The binder covered a broad face of its target, a WYL domain-containing protein from Cyanophyceae. That face consisted of exposed strands, the loops and short helix between them, and an aromatic patch on a helix further along the chain.

Target sequence: KRQYLDCWCEETEGNLDVAELQHNWSLRLDRIQDAAVLPVTGEWRSGLAEIDVEMYLFAGLAFAYQPKPEDKINEWLPDTQKVRRVVRRVSSTFWFIREVMQYTPDCVIIAPENVRSLIKEKLKTLCQHYDLNIDS

Starting sequence of the 63-residue minibinder: HIAKSSEELLEVLEREFEKAKKSGVPALRITGTYIDKNGDRFPIVPYIDVKRKSISPSDDDDQ

At the outset, the binder's helix lay over target Leu29, Ile32, Ala35 and Val37. Its first strand made backbone hydrogen bonds along the target from Arg31 to Val40, while its third and fourth strands followed the stretch from Arg2 to Trp8. Its tail ended near target Phe94.

All structures here, and every gain, loss or tie in binding, were computational estimates rather than measurements. In each round a script mutated the parent, meaning the best design so far, and the mutations were kept only if the variant outranked it.

## Round 1: p.Tyr34Phe and p.Ile55Met

Together, p.Tyr34Phe and p.Ile55Met left predicted affinity about where it was. In the binder's first strand, Tyr34 had rested against target Leu27, Arg31 and Ile32 and hydrogen-bonded to the Arg28 backbone. Phenylalanine, lacking the hydroxyl, kept only Leu27 and Ile32. In the fourth strand, Ile55 had packed against target Gln3 and Leu5, whereas methionine merely grazed Tyr4 and Leu5. A new contact between binder Phe42 and target Trp25 may have offset these losses.

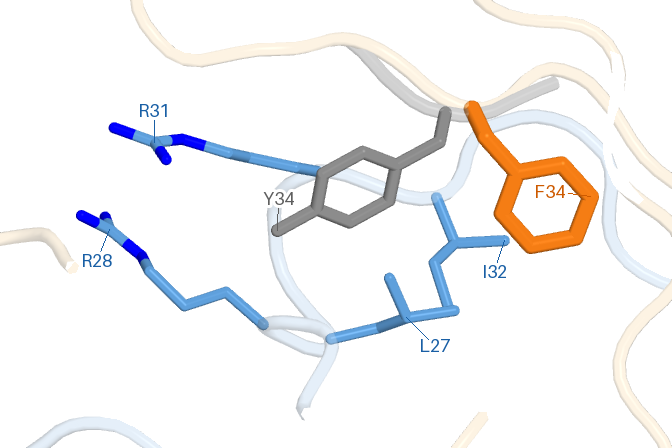
The p.Tyr34Phe site with target Leu27, Arg28, Arg31 and Ile32, showing the old side chain in gray, the new one in orange and target residues in blue. Here and below, any dashes link polar atoms that lie close in one sampled model; the description keeps to bonds found in a majority of the models.

## Round 2: p.Tyr34Phe

By the model's reckoning, p.Tyr34Phe alone bound about as well as the parent. The hydrogen bond to target Arg28 and the Arg31 contact again disappeared, as did the bond from binder Arg41 to target Gln33, while binder Phe42 settled against target Trp25 and Leu27. In this parent, hydrophobic packing seemed able to make up for the missing polar contacts.

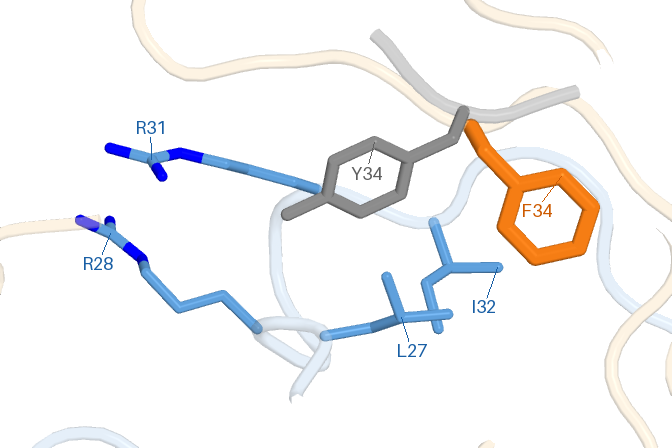
The p.Tyr34Phe mutation beside target Leu27, Arg28, Arg31 and Ile32.

## Round 3: p.Ser58Gly

With p.Ser58Gly, binding was expected to be comparable to the parent's. Ser58, in the binder's fourth strand, had made a backbone hydrogen bond with target Arg2 and leaned on Tyr4. Glycine gave up Tyr4 but kept the Arg2 bond and added backbone bonding to Lys1. Strand pairing uses main-chain atoms, which probably explains why the side chain could be spared here.

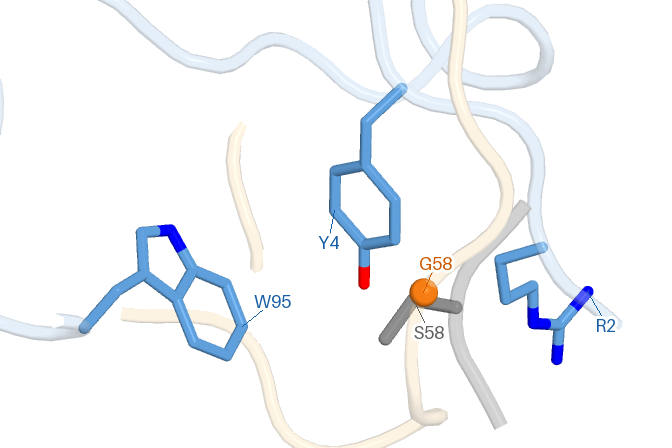
Target Arg2, Tyr4 and Trp95 around the p.Ser58Gly mutation.

## Round 4: p.Ser56Arg

The binder carrying p.Ser56Arg was a predicted match for the parent. Ser56, also in the fourth strand, had offered only a backbone hydrogen bond with target Tyr4. Arginine preserved it, formed a salt bridge with target Asp6 and hydrogen-bonded to Ser26. These additions brought no clear benefit, perhaps because charged groups must shed water to pair and a long side chain loses freedom when held.

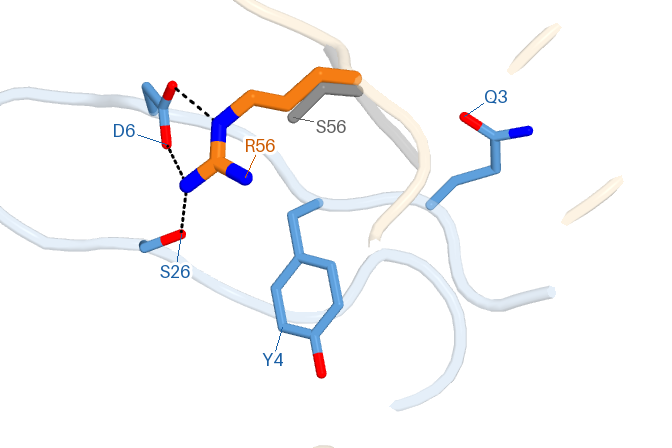
The p.Ser56Arg mutation with target Gln3, Tyr4, Asp6 and Ser26.

## Round 5: p.Gln63Asn

The computed effect of p.Gln63Asn on binding was neutral. The binder's terminal glutamine had lain against target Phe94, while the shorter asparagine only brushed Ser26. The original contact, at a chain end that was likely to be mobile, apparently contributed little.

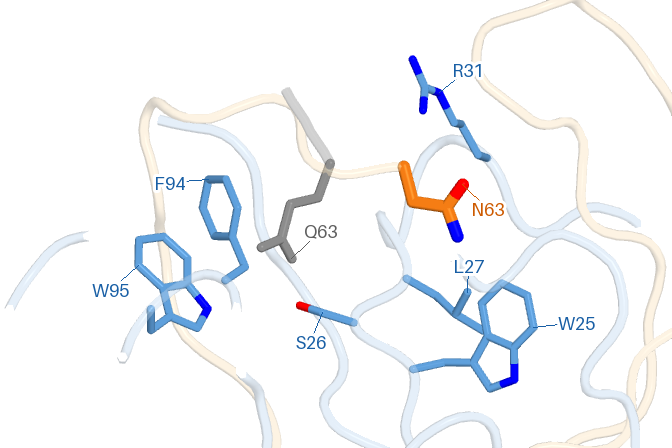
The p.Gln63Asn site among target Trp25, Ser26, Leu27, Arg31, Phe94 and Trp95.

## Round 6: p.Ala3Arg and p.Asp49Ser

Combining p.Ala3Arg with p.Asp49Ser weakened predicted affinity. Ala3, in the binder's opening loop, had made a backbone hydrogen bond with target Ala35, but arginine found no lasting partner. In the third strand, replacing Asp49 with serine lost a hydrogen bond to target Trp44, kept the one to the Gly47 backbone and added bonds to the Arg45 and Ser46 backbones.

Binder Ile2 also left target Asp34, and binder Ala27 lost its backbone bond with target Val40. Loosening along this edge was a plausible cause, though neither mutation was tested alone.

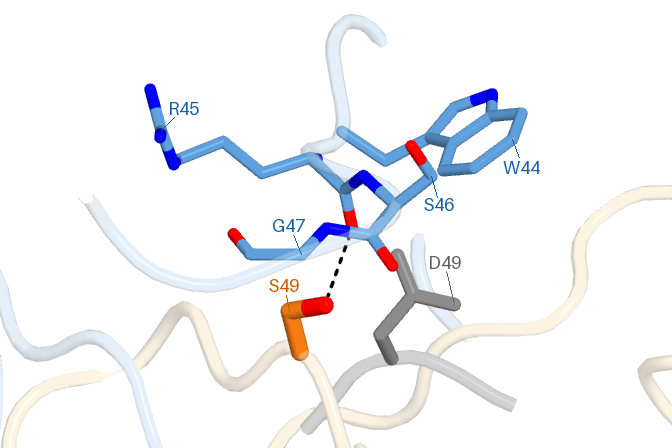
The p.Asp49Ser mutation next to target Trp44, Arg45, Ser46 and Gly47.

## Round 7: p.Val45Ala and p.Asp62Asn

The model rated the variant with p.Val45Ala and p.Asp62Asn as good a binder as the parent. Both sites were in binder loops with little hold on the target: Val45 had skimmed Trp8, Cys9 and Glu11, and Asp62 had skimmed Tyr4. Neither replacement made a stable contact, and binder Pro46 and Ile48 lost some packing. The original side chains probably had little to give up.

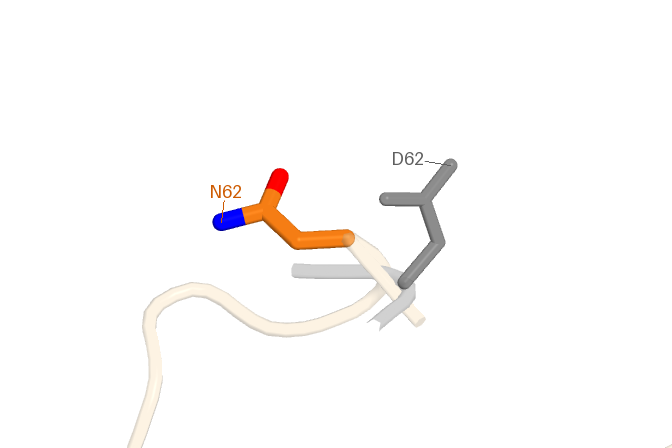
The p.Asp62Asn site, with no target residue close enough to be drawn.

## Round 8: p.Glu16Gln

Making p.Glu16Gln was likely to leave binding much the same. Glutamate and glutamine at this position in the binder's helix both rested against target Val37. They are similar in size, and a valine side chain offers no partner for a charge, so the contact presumably depended on shape.

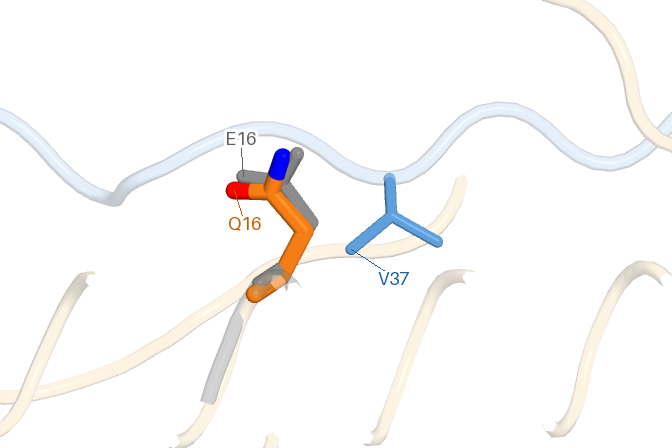
The p.Glu16Gln mutation beside target Val37.

## Round 9: p.Val45Thr and p.Asp62Pro

The binder with p.Val45Thr and p.Asp62Pro was predicted to be stronger than the parent. Where Val45 had hardly reached the target, threonine packed against Glu10, paired with its backbone and hydrogen-bonded to Glu11 through both main chain and side chain. Threonine has valine's branched shape but carries a hydroxyl, which suits an acidic loop. Binder Tyr47 also gained a hydrogen bond to target Glu10.

In the tail, Pro62 nestled against target Tyr4, Phe94 and Trp95, where aspartate had only grazed Tyr4. A proline ring stacks well on aromatic faces and restricts its own backbone. Either mutation could have supplied the gain, and both were carried into the new parent.

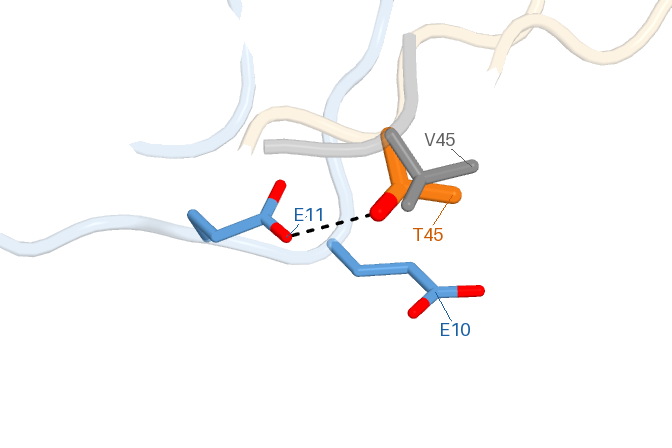
The p.Val45Thr mutation with target Glu10 and Glu11.

## Round 10: p.Ser6Ala and p.Pro57Asp

The modelled effect of p.Ser6Ala with p.Pro57Asp was neutral. Alanine in the binder's helix sat against target Leu29 and Asp30 just as serine had, suggesting that the hydroxyl was unnecessary. In the fourth strand, aspartate kept proline's contact with target Lys1 but formed no salt bridge despite the opposite charges.

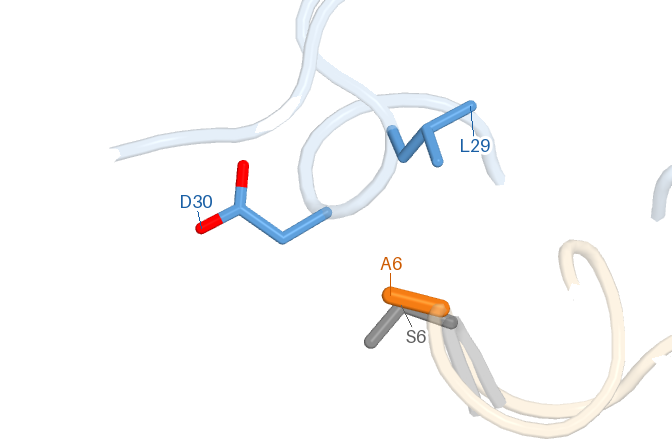
The p.Ser6Ala mutation against target Leu29 and Asp30.

## Round 11: p.Ser6Ala and p.Glu7Ala

Predicted affinity held steady with p.Ser6Ala and p.Glu7Ala. Binder Ala6 again reproduced serine's contacts with target Leu29 and Asp30. Its neighbour in the helix, position 7, stayed clear of the target as either glutamate or alanine, so the interface was essentially unchanged.

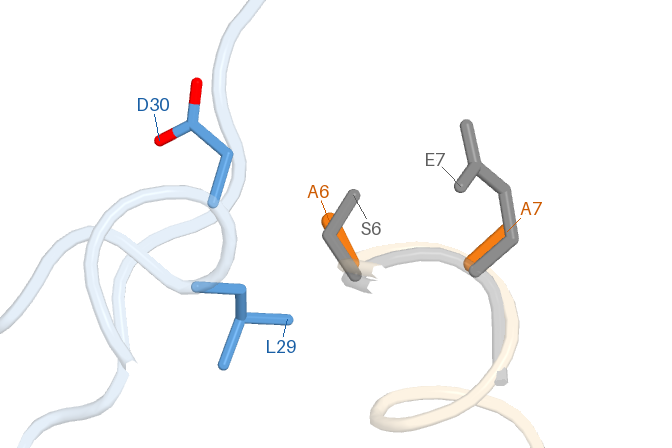
The p.Ser6Ala and p.Glu7Ala mutations, with target Leu29 and Asp30.

## Round 12: p.Ile30Tyr and p.Thr45Ala

By the model's estimate, the variant with p.Ile30Tyr and p.Thr45Ala was a far weaker binder than the parent. In the first strand, Tyr30 pressed against target Leu5, Ile32, Ala35 and Val37, an area isoleucine had touched only lightly. Ala45 lost threonine's hydrogen bonds to target Glu10 and Glu11, and binder Tyr47 let go of Glu10 too.

Alanine had been tolerated in round 7, but it then replaced a valine with no such bonds to lose. Their loss probably mattered here, although crowding by the bulky tyrosine could also have contributed.

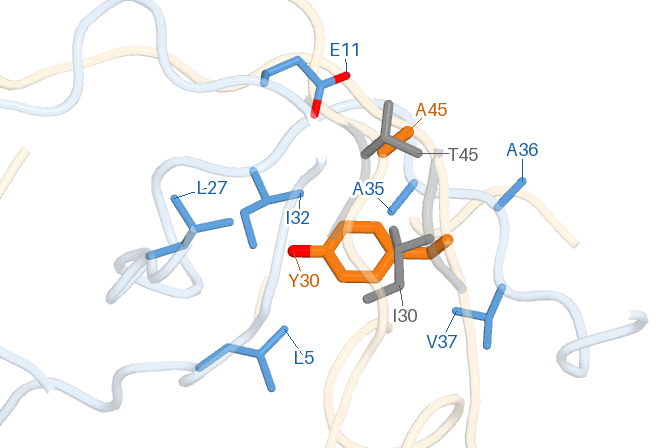
The p.Ile30Tyr and p.Thr45Ala mutations with target Leu5, Glu11, Leu27, Ile32, Ala35, Ala36 and Val37.

## Round 13: p.Asp60Glu

With p.Asp60Glu, binding was expected to be better. Asp60, in the binder's tail, had formed a salt bridge with target Arg98, leaned on Trp95 and hydrogen-bonded through its backbone to Tyr4. Glutamate retained only the salt bridge, so the contacts did not explain the gain. Its extra methylene may have let it reach the arginine with less strain. The mutation joined Thr45 and Pro62 in the new parent.

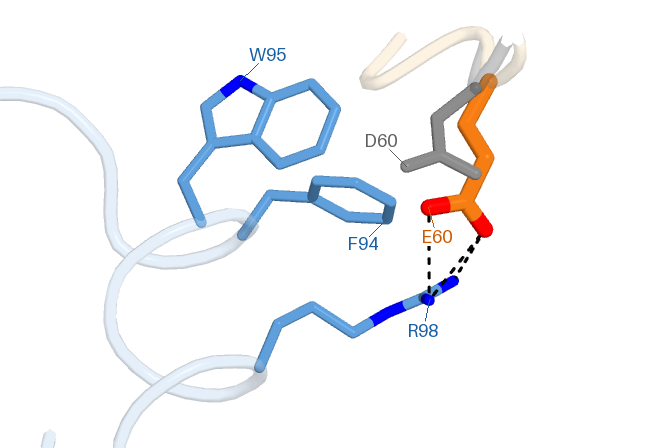
The p.Asp60Glu mutation near target Phe94, Trp95 and Arg98.

## Round 14: p.Pro43Lys

The binder with p.Pro43Lys was computed to be on a par with the parent. Proline and lysine at this second-strand position both stayed at the fringe of target Glu11, and the added positive charge produced no salt bridge. Binder Ile44 lost contact with target Trp25 at no evident cost.

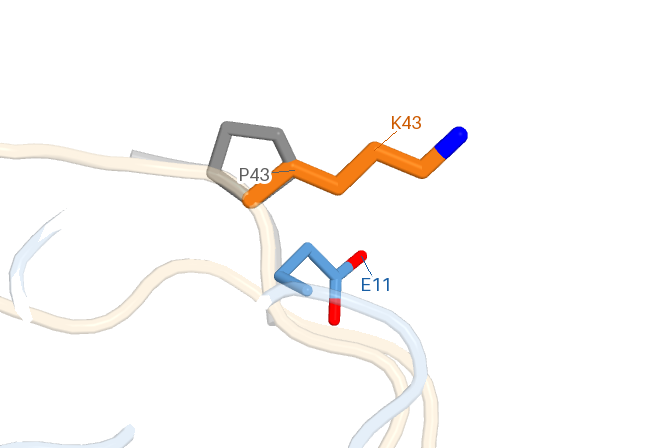
The p.Pro43Lys mutation beside target Glu11.

## Round 15: p.Lys4Asn and p.Ser56Arg

The predicted effect of p.Lys4Asn with p.Ser56Arg was detrimental. Position 4, in the binder's opening loop, had no lasting target contact before or after. Arg56 kept serine's backbone bond with target Tyr4, formed a salt bridge with Asp6 and lay against Trp95. Further away, binder Thr45 lost its backbone bond and packing with target Glu10, which may have outweighed those additions.

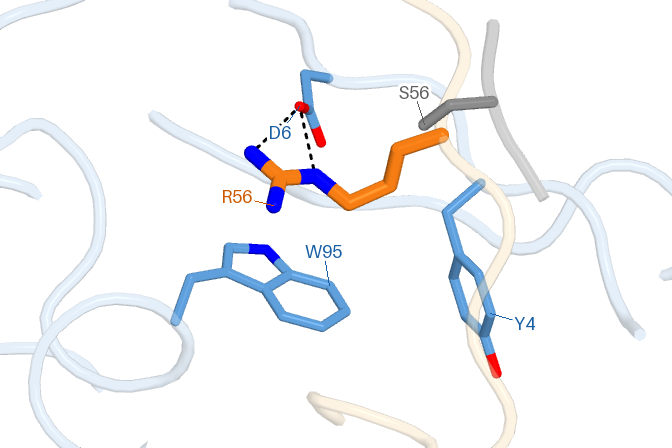
The p.Ser56Arg mutation with target Tyr4, Asp6 and Trp95.

## Round 16: p.Ala3Ile and p.Ser56Arg

Pairing p.Ala3Ile with p.Ser56Arg lowered predicted affinity. Binder Ile3 preserved alanine's backbone bond with target Ala35 and added side-chain packing there. Arg56 again reached target Asp6 and Trp95, while its neighbour Ile55 slipped off target Leu5. The contacts gave no clear explanation, but the arginine was shared with the preceding round.

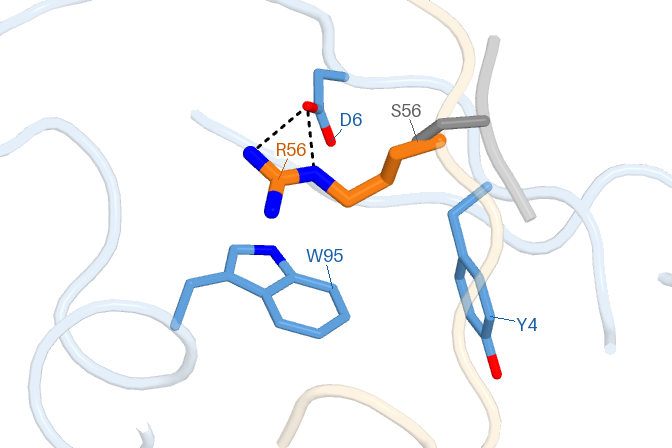
Target Tyr4, Asp6 and Trp95 around the p.Ser56Arg mutation.

## Round 17: p.Ser56Arg

In the model, p.Ser56Arg alone made a weaker binder than the parent, so it could have accounted for the two preceding results. The salt bridge to target Asp6 formed, but binder Phe42 and Ile44 left target Trp25, and binder Thr45 lost its backbone bond with target Glu10.

The same mutation had been neutral in round 4, before the loop and tail changed. Arginine now lay against target Trp95, on the patch occupied by binder Pro62, and may have disturbed a fit that the earlier parent lacked.

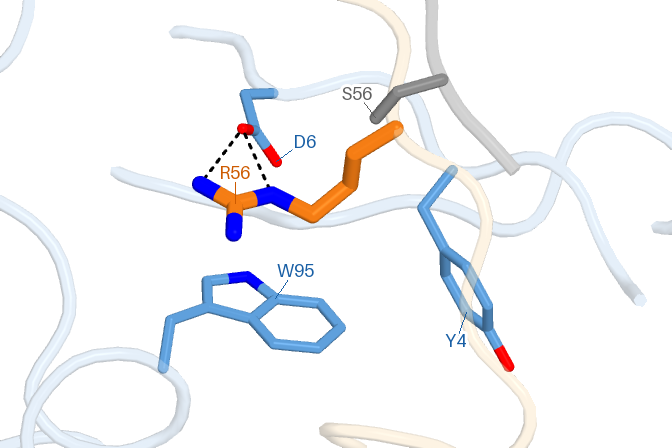
The p.Ser56Arg site beside target Tyr4, Asp6 and Trp95.

## Round 18: p.Pro57Glu and p.Ser58Gly

With p.Pro57Glu and p.Ser58Gly, binding was likely to be poorer. Binder Glu57, like the proline in this parent, only skirted the target's first few residues. Gly58 kept the backbone bond with target Arg2 but lost Tyr4, and binder Pro62 lost target Ser26. Glycine here and an acid at position 57 had each been tolerated in earlier parents. Removing proline and adding glycine together may have made the approach to the tail too flexible.

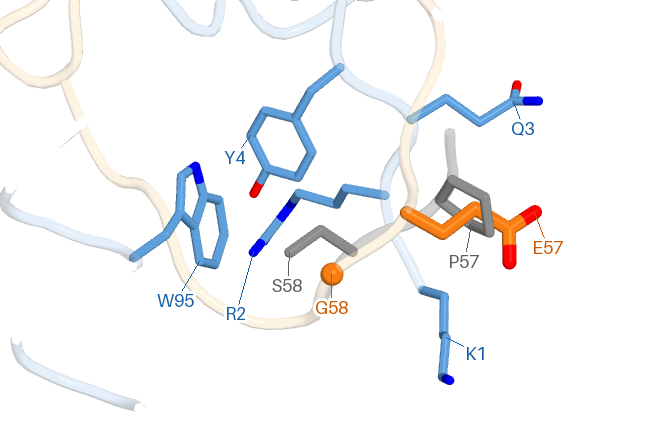
The p.Pro57Glu and p.Ser58Gly mutations with target Lys1, Arg2, Gln3, Tyr4 and Trp95.

## Round 19: p.Ser6Ala and p.Tyr34Phe

The binder with p.Ser6Ala and p.Tyr34Phe was predicted to be weaker than the parent. Ala6 kept serine's contacts with target Leu29 and Asp30, while Phe34 again lost the Arg28 hydrogen bond and the Arg31 contact. Binder Arg41, Ile44 and Thr45 also lost contacts with target Gln33, Trp25 and Glu10, respectively. Both mutations had been tolerated before, so the cost may have arisen from their combination or from a parent that now had more to lose around Thr45.

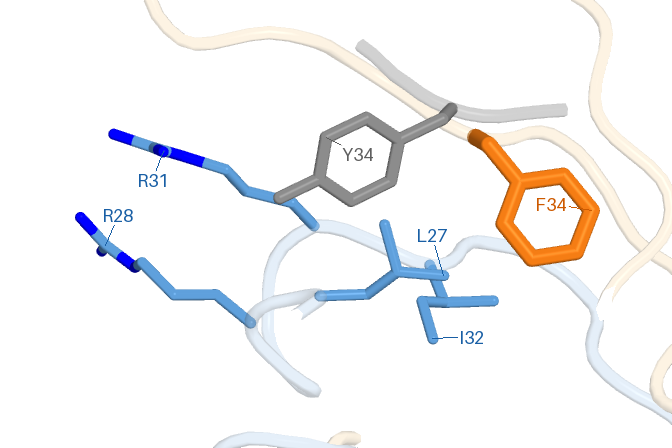
The p.Tyr34Phe mutation among target Leu27, Arg28, Arg31 and Ile32.

## What the predictions favored

The best design came from round 13 and carried p.Val45Thr, p.Asp60Glu and p.Asp62Pro. Its predicted binding was far better than the starting design's, and its interface was modelled with confidence.

Final sequence: HIAKSSEELLEVLEREFEKAKKSGVPALRITGTYIDKNGDRFPITPYIDVKRKSISPSDEDPQ

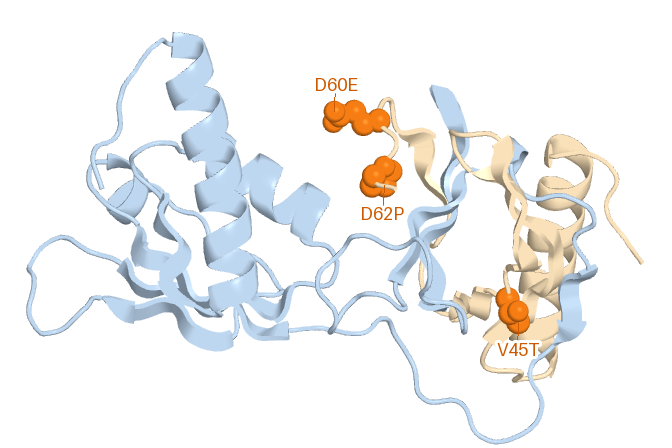
The whole final complex, with the target in pale blue, the binder in pale orange and side chains that differ from the start as orange spheres.

The predictions favored a binder built on backbone hydrogen bonds, running from binder positions 27 to 35 along target Val40 to Arg31, and from positions 45 to 58 along target Glu10 to Arg2. Hydrophobic side chains lined these strands: binder Leu9, Val12, Leu13 and Leu28 covered target Ile32, Ala35 and Val37, while binder Pro46, Ile48 and Ile55 covered target Leu5, Cys7 and Cys9. Binder Tyr47 lay against target Trp8 and Trp44. Most of this core was never varied.

Beyond it, the models preferred a small hydroxyl-bearing residue at binder position 45 for target Glu10 and Glu11, together with proline at 62 for the aromatic patch of target Tyr4, Phe94 and Trp95. They also preferred glutamate to aspartate at 60, opposite target Arg98, the only gain traced to a single mutation. Tyrosine remained the safer choice at binder position 34 and serine at 56, whereas positions 7, 16, 43 and 63 accepted the substitutions tried.

Once the loop and tail were engaged, the predictions argued against arginine at binder position 56, despite its salt bridge, and against replacing Pro57 and Ser58 with glutamate and glycine. They also disfavored Arg3 with Ser49 and, most strongly, a bulky Tyr30 combined with loss of the hydrogen-bonding Thr45.